Shaping a minibinder against dTDP-4-dehydrorhamnose 3,5-epimerase

The surface we are looking at is a patch of strands and surrounding loops on dTDP-4-dehydrorhamnose 3,5-epimerase from Lachnospiraceae. A 69-residue minibinder covers it with two helices joined by a loop. The structures here are computed, not measured, so take every effect on binding as a prediction.

Here is the target: MTFEKMPVDGCCLIKRNIPWDDRGCFSRLADIEEFKANGLNGRFVQISASKNYRKGTLRGMHMQAEPSAEEKLVCCVDGEVYDVCLDLRKDSPTYLKYCSAVLSEENGQAFYIPKGCAHGFVSLKDNSQLIYFMTSAYDPMSERGYRWNDPAFSIEWPVHPAVISEKDSKWPMIGDRDS

And here is the starting binder: SEEEIKEEIKELLKEFKYAQDKVMELSSKRTGGGVSPKKFAKYLEKSNEYSDRIKEVKDRIRELNRMLQ

Modelled complex:
């Protein structure tokens, strides 16, 4: 694995070598010692998957607040997504900024989302599948959501979302939260 | 023959690697922002062409493996 630092501090683009042979492939998605060697928390306690049938499926923007704040490793194991890390740490020099990566089965890349940052994506192909590794278990009291098209974030989604859940379409704008 | 089948698989794996490297290059061009929507769509379309070739290569390798049973 190689670990490329992104403009949002603590966000990394992780590049895997996925050797294929006549049997198929074997791919290590996470390795706690490689994460530790690169200053990342790799103690994942919950692993989830999503199947996204249509190109233009958008999920996000999601994070958990303290005390259940999480790091998240996002892997694409089928299809392709445009993956986004949104910095919501108020003391960060990149507050309200984002970085993005194209993750696909073929490129073997993964996105590491640090604590205090929200995650979202839009699928670029039909039948895109993600696997998520979280360092904290789901805690509904800590769950926070942010509007995918909030002008404060100015996220430049490369495709217009075709499918968004009702919940994700109705997260408040960040300006509405600040009284 | 069995040897001919194994040689074809070897050549297909080389083609797979080439196409995968192209997909990675095109992913890089779309990562980090600063690319116009028109360029993003062009790179995505070209990337899809290589991904389709990868699928064809995988399907052919599975077919050839069945012949070796």
């Amino acid at each position: 694995m190689t670990f490329e630092k992104m403009p949002v501090d603590g966000c990394c683009l992780i590049k895997r070598n996925i050797p294929w042979d006549d049997r198929g492939c074997f791919s290590r998605l996470a390795d706690i010692e490689e994460f530790k060697a690169n200053g990342l928390n790799g103690r994942f306690v919950q692993i989830s998957a999503s199947k996204n049938y249509r190109k233009g499926t958008l999920r996000g923007m999601h994070m958990q607040a303290e005390p259940s704040a999480e790091e998240k490793l996002v892997c694409c194991v089928d299809g392709e997504v445009y993956d986004v890390c949104l910095d919501l740490r108020k003391d960060s020099p990149t507050y309200l900024k984002y970085c993005s990566a194209v993750l696909s089965e073929e490129n073997g890349q993964a996105f590491y989302i640090p604590k205090g940052c929200a995650h979202g994506f839009v699928s670029l192909k039909d039948n895109s599948q993600l696997i998520y590794f979280m360092t904290s278990a789901y805690d509904p009291m800590s769950e926070r959501g942010y509007r995918w098209n909030d002008p404060a974030f100015s996220i430049e989604w490369p495709v217009h979302p075709a499918v968004i859940s009702e919940k994700d379409s109705k997260w408040p704008m960040i300006g509405d939260r600040d009284s | 023959s069995e040897e001919e089948i194994k040689e074809e698989i070897k050549e297909l794996l080389k083609e797979f690697k080439y196409a995968q490297d192209k997909v990675m290059e095109l992913s890089s061009k779309r990562t980090g922002g600063g690319v116009s929507p028109k360029k993003f769509a062009k790179y995505l379309e070209k990337s899809n062409e290589y991904s389709d070739r990868i699928k064809e290569v995988k399907d052919r390798i599975r077919e050839l493996n069945r012949m070796l049973q």

The binder's first helix runs past target residues W20, D21, E106, N107 and V102. Its second helix comes back over the target's P158, Y82, L124 and K125, ending near D22. Each round tries substitutions in the working design, the best binder so far, and is compared with it.

Round 1. We begin with L to V at position 13, Q to H at 20 and I to E at 54. This variant's affinity is estimated to be far lower than the working design's. Originally, these residues touch target D21, the E106 backbone and E106, respectively. The variant cannot be placed reliably, so we can only suspect that a glutamate beside E106 brings repulsion. We keep the starting design.

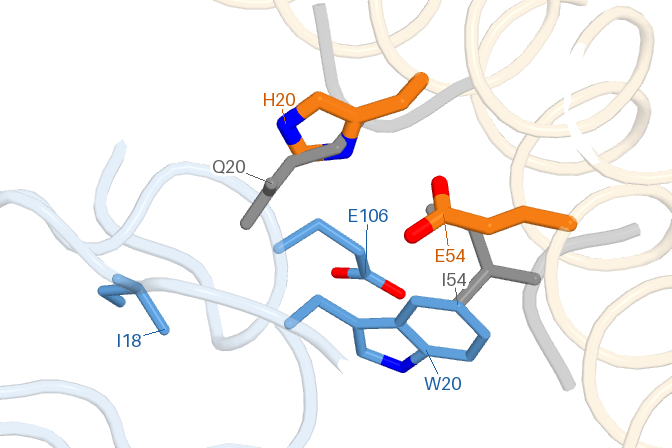
Q to H at 20 and I to E at 54 near target I18, W20 and E106, with old side chains gray, new ones orange and target residues blue. Here and below, any dashes link polar atoms that lie close in one sampled model; the text goes by what most predictions agree on, which may be fewer bonds.

Round 2. Swapping in F to Y at position 16, M to Y at 24 and G to N at 32 is predicted to leave a weaker binder. Y16 still meets target W20, while Y24 trades target N107 for K15 and Q109. In the loop, N32 touches target P7 and hydrogen-bonds with S100, but binder T31 loses its bond to the V102 backbone. The new contacts apparently fail to compensate, and we move on without them.

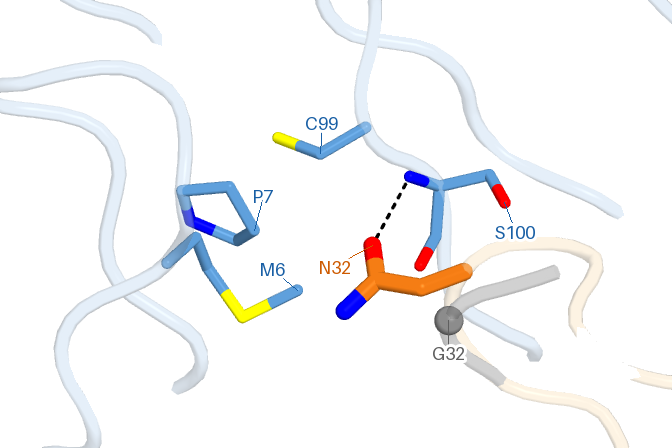
G to N at 32, with target M6, P7, C99 and S100.

Round 3. With P to L at position 37 and L to H at 44, the modeled association seems to improve. P37 has no lasting contact, whereas leucine rests against target P158. L44 only grazes the target, whereas histidine hydrogen-bonds to E80 and the L124 backbone and lies against L124. A polar ring plausibly suits this half-acidic, half-greasy spot, though either substitution could be responsible. Both enter the working design.

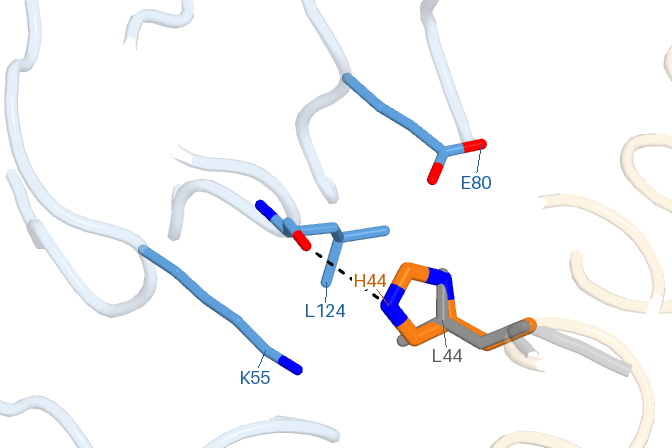
L to H at 44, with target K55, E80 and L124.

Round 4. Once R to Y at position 30 is in the sequence, predicted affinity is lower. Tyrosine keeps arginine's contact with target V102 but gives up the salt bridge to E80. Binder S27 and T31 lose contacts nearby, while V23, L37 and H44 gain some. Perhaps the rigid ring fits awkwardly at the end of the helix. We leave it out.

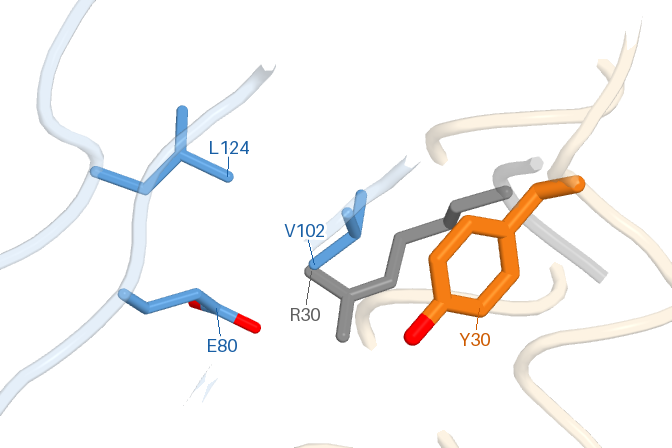
R to Y at 30, with target E80, V102 and L124.

Round 5. The variant with R to M at position 30 gains affinity in the prediction. Methionine also keeps target V102 and gives up the E80 salt bridge, so that bridge is dispensable here. Binder T31 now touches target M6 and loses its V102 backbone bond, while L37 reaches E156 and H44 settles against E80. A flexible, nonpolar chain probably suits the valine better than a charged one or a ring. M30 stays.

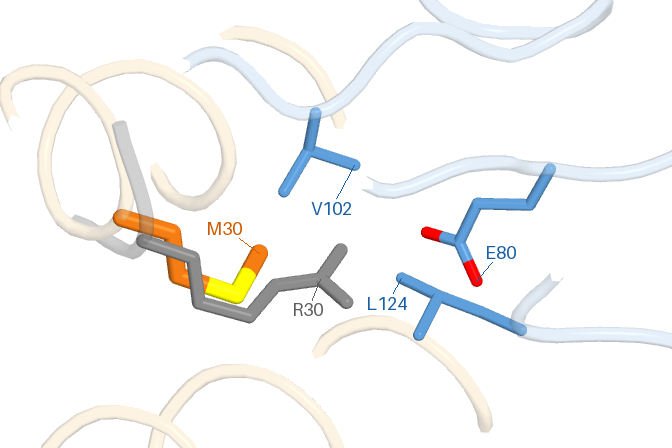
R to M at 30, with target E80, V102 and L124.

Round 6. Next come V to I at position 23, N to I at 48 and K to E at 58. Estimated affinity falls far below the working design's. V23 and N48 make only glancing contact, but K58 lies against target W20 and forms a salt bridge with E105. Reversing that charge is a natural suspect, although the variant has no dependable placement to inspect. We take none of them.

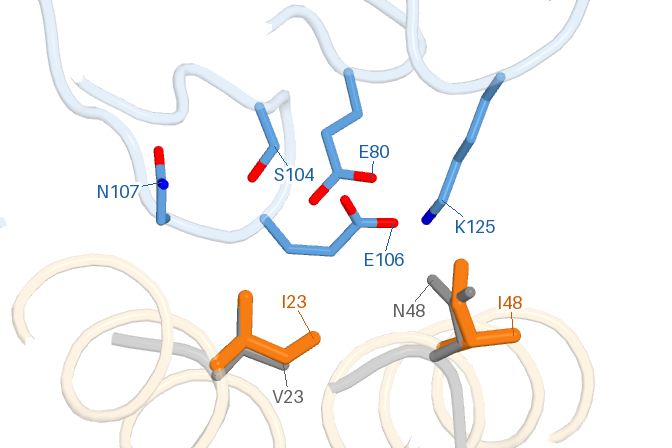
V to I at 23 and N to I at 48, laid onto the earlier design's pose, with target E80, S104, E106, N107 and K125.

Round 7. Swapping in F to H at position 16, Q to R at 20 and S to P at 36 is expected to make a stronger binder. H16 keeps phenylalanine's contact with target W20. Q20 bonds to the target's E106 backbone, whereas the longer arginine reaches the I18 backbone and lies against W20, a favorable kind of neighbor for its flat, charged tip. Neither residue at 36 holds a contact, though proline might stiffen the loop. We cannot divide the credit, and we carry all three forward.

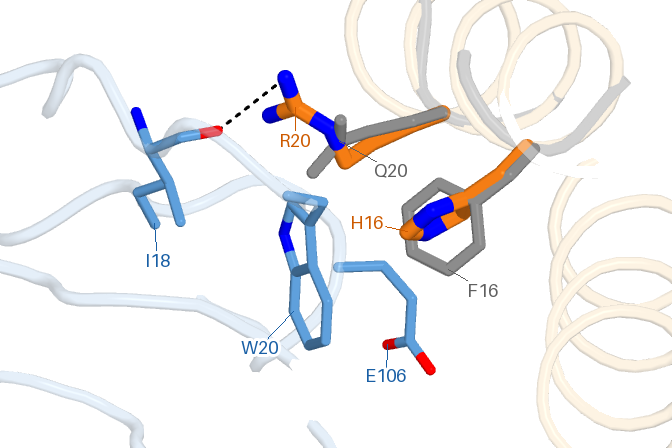
Q to R at 20 and F to H at 16, with target I18, W20 and E106.

Round 8. With L to R at position 13, L to R at 37 and F to L at 40, the modeled association seems to deteriorate sharply. R13 trades contact with target D21 for a salt bridge to D22, and R37 leaves P158, bonding to E156 through its backbone. L40 keeps target Y82 and P158 and adds E156, but loses V102. Binder H16 also loses W20. Polar gains seem a poor exchange for this nonpolar packing, so the working design stands.

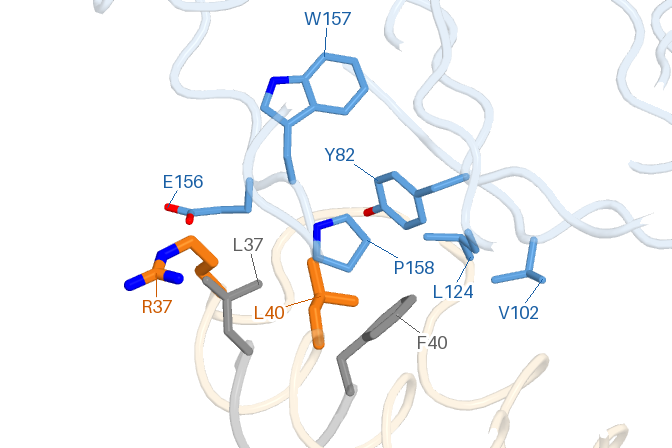
F to L at 40 and L to R at 37, with target Y82, V102, L124, E156, W157 and P158.

Round 9. Once L to N at position 13 and S to H at 47 are in, computed affinity is lower. Asparagine loses leucine's contact with target D21, while H47 bonds to E80, which serine does not reach. Binder R20 loses its I18 bond, I54 leaves E106, and I61 shifts from D22 to W20. That end of the interface may be loosening, and we drop the pair.

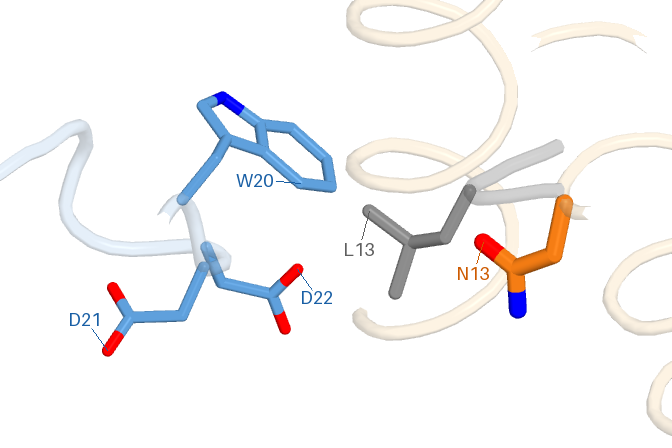
L to N at 13, with target W20, D21 and D22.

Round 10. The variant with V to R at position 35, S to N at 47 and I to K at 61 loses a great deal of predicted affinity. Beforehand, V35 brushes target E156, S47 has no regular partner, and I61 rests against D22. Positive charges near those acids sound attractive, yet no trustworthy complex emerges, and the contacts cannot tell us why. Nothing carries over.

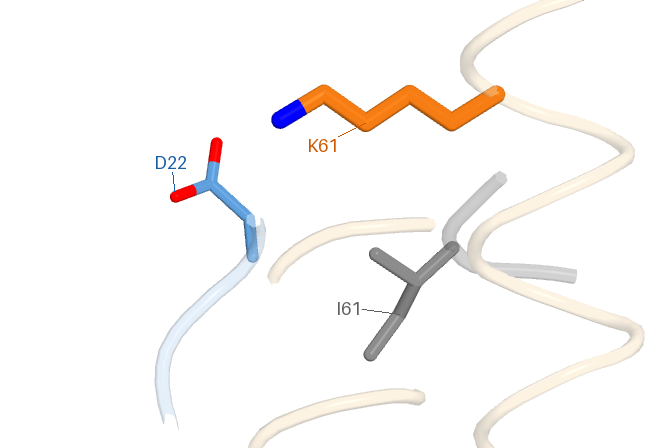
I to K at 61, laid onto the earlier design's pose, with target D22.

Round 11. For H to K at position 16 with R to Q at 20, affinity is estimated to be lower than the working design's. Lysine still touches target W20, but has no ring to set against it. Glutamine returns to the E106 backbone, giving up I18 and W20. Either change might weaken the hold around the tryptophan, so H16 and R20 remain.

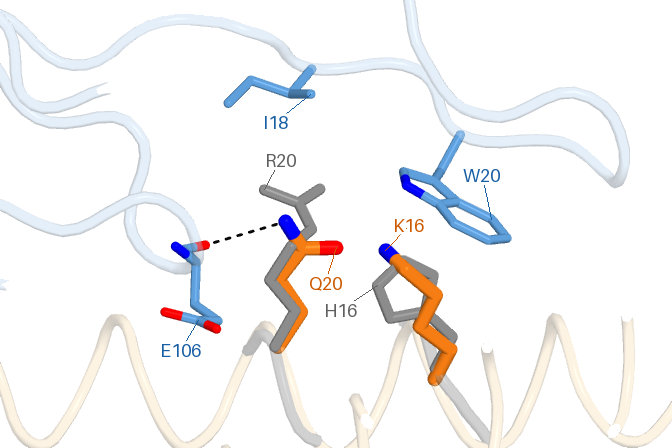
R to Q at 20 and H to K at 16, with target I18, W20 and E106.

Round 12. Swapping in M to Y at position 30, T to I at 31 and H to Y at 44 is predicted to leave a much weaker binder. Both tyrosines keep their predecessors' partners, target V102 for one and E80 and L124 for the other. Position 31 moves from target M6 to target L13, and binder G33 loses its backbone bond to S100. Added bulk may displace the loop, consistent with round 4. We set this variant aside.

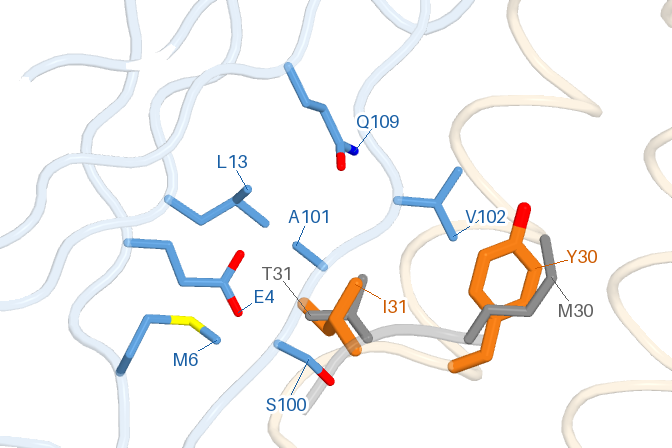
T to I at 31 and M to Y at 30, with target E4, M6, L13, S100, A101, V102 and Q109.

Round 13. With S to N at position 47 and I to P at 54, the computed association seems to worsen greatly. N47 gains a hydrogen bond to target E80, and P54 touches E106 just as isoleucine does. The contacts don't explain the loss, but proline lacks the backbone hydrogen a helix relies on and may distort the second helix. Neither is kept.

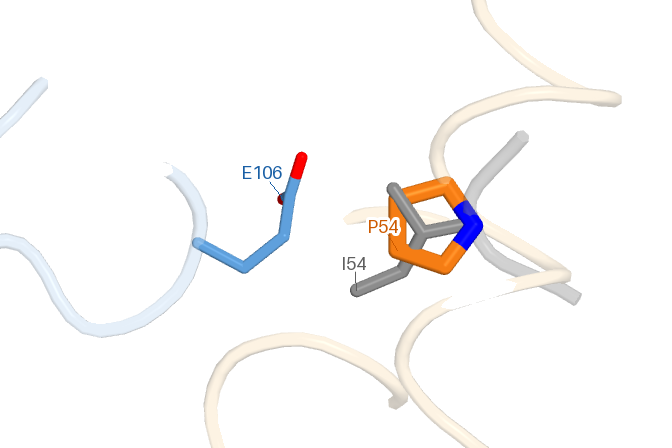
I to P at 54, with target E106.

Round 14. Once M to N at position 24 and N to D at 48 are in, predicted affinity is about unchanged. Position 24 keeps its contact with target N107. Where N48 only skims the target, aspartate forms a salt bridge with K125 but also sits near the like-charged E80, and the two effects may cancel. Binder R20 loses its I18 bond as well. We stay with the working design.

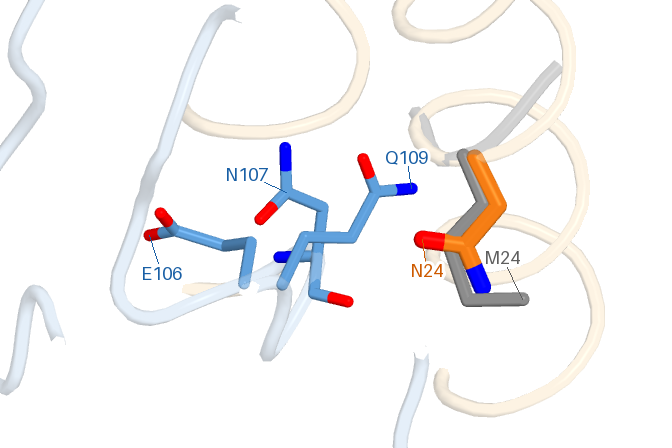
M to N at 24, with target E106, N107 and Q109.

Round 15. The variant with L to V at position 13, L to I at 37 and F to R at 40 loses affinity heavily in the prediction. V13 keeps target D21 and adds D22, while I37 shifts from P158 to E156. Arginine scarcely reaches the target where phenylalanine sits among Y82, V102 and P158, and the loop's bonds to S100 vanish. As in round 8, disturbing this nonpolar cluster looks costly. We pass on it.

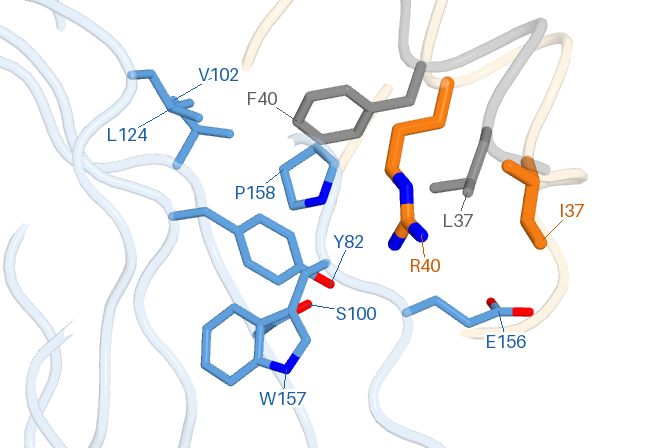
F to R at 40 and L to I at 37, with target Y82, S100, V102, L124, E156, W157 and P158.

Round 16. Now take H to F at position 16, M to R at 30 and H to L at 44, all starting residues. Affinity is estimated to be far lower than the working design's. F16 still meets target W20 and R30 regains the E80 salt bridge, but L44 loses histidine's hold on E80 and L124. This suggests that E80 is better approached from 44 than from 30. The reversions are not adopted.

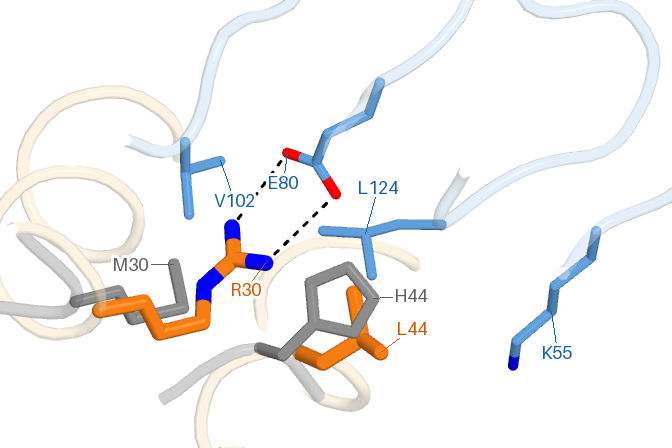
M to R at 30 and H to L at 44, with target K55, E80, V102 and L124.

Round 17. Swapping in R to Q at position 20 and N to T at 65 is expected to leave about as good a binder. Glutamine again exchanges target I18 and W20 for the E106 backbone, and threonine loses asparagine's bond to the D22 backbone. Neither original residue seems essential, which points toward lysine at 16 as the trouble in round 11, without proving it. The working design is unchanged.

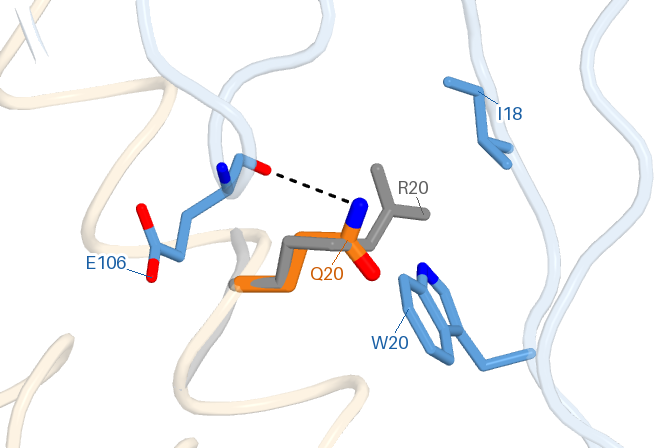
R to Q at 20, with target I18, W20 and E106.

Round 18. With M to I at position 30, G to F at 33 and H to E at 44, the modeled association seems to deteriorate. I30 keeps target V102. F33 trades glycine's backbone bond to S100 for contacts with target P7, T94 and K97. E44 replaces histidine's hydrogen bond to E80 with a like charge, a plausible source of repulsion. These are left out too.

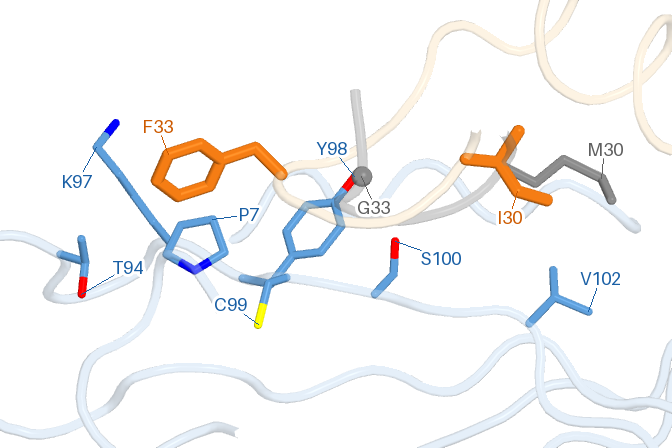
G to F at 33 and M to I at 30, with target P7, T94, K97, Y98, C99, S100 and V102.

The best design overall is the one from round 7, carrying H16, R20, M30, P36, L37 and H44. It is predicted to bind far better than the start, with a confidently modeled interface.

Here is its sequence: SEEEIKEEIKELLKEHKYARDKVMELSSKMTGGGVPLKKFAKYHEKSNEYSDRIKEVKDRIRELNRMLQ

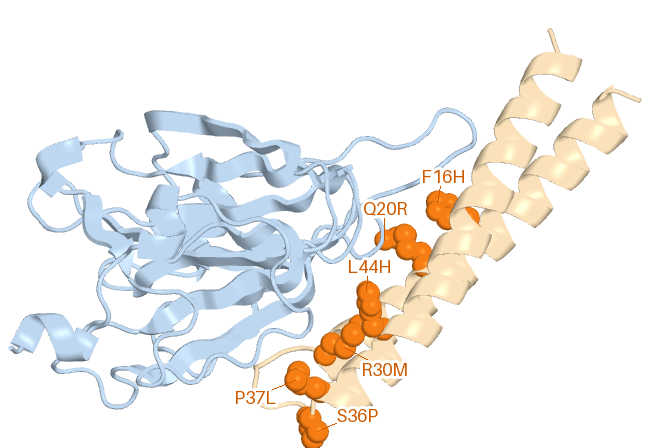
The whole final complex, with the target pale blue, the binder pale orange and side chains that differ from the start as orange spheres.

So what does this target want? The predictions favor nonpolar side chains over its V102, Y82 and P158: a flexible methionine at binder position 30, leucine at 37 and phenylalanine at 40. Beside them, they favor histidine at 44, bonding to target E80 while touching L124, and a loop whose glycines at 32 and 33 offer their backbones to target S100. Only the preference at 30 rests on single substitutions; the rest is inferred from combinations.

At the other end, the predictions favor a ring at binder position 16 against target W20, leucine at 13, isoleucines at 54 and 61, and lysine at 58 paired with target E105. Positions 20, 24, 48 and 65 appear more forgiving. They argue against tyrosine at 30, proline within the second helix, glutamates facing target E80, E105 or E106, and giving up nonpolar packing just to gain a salt bridge or hydrogen bond.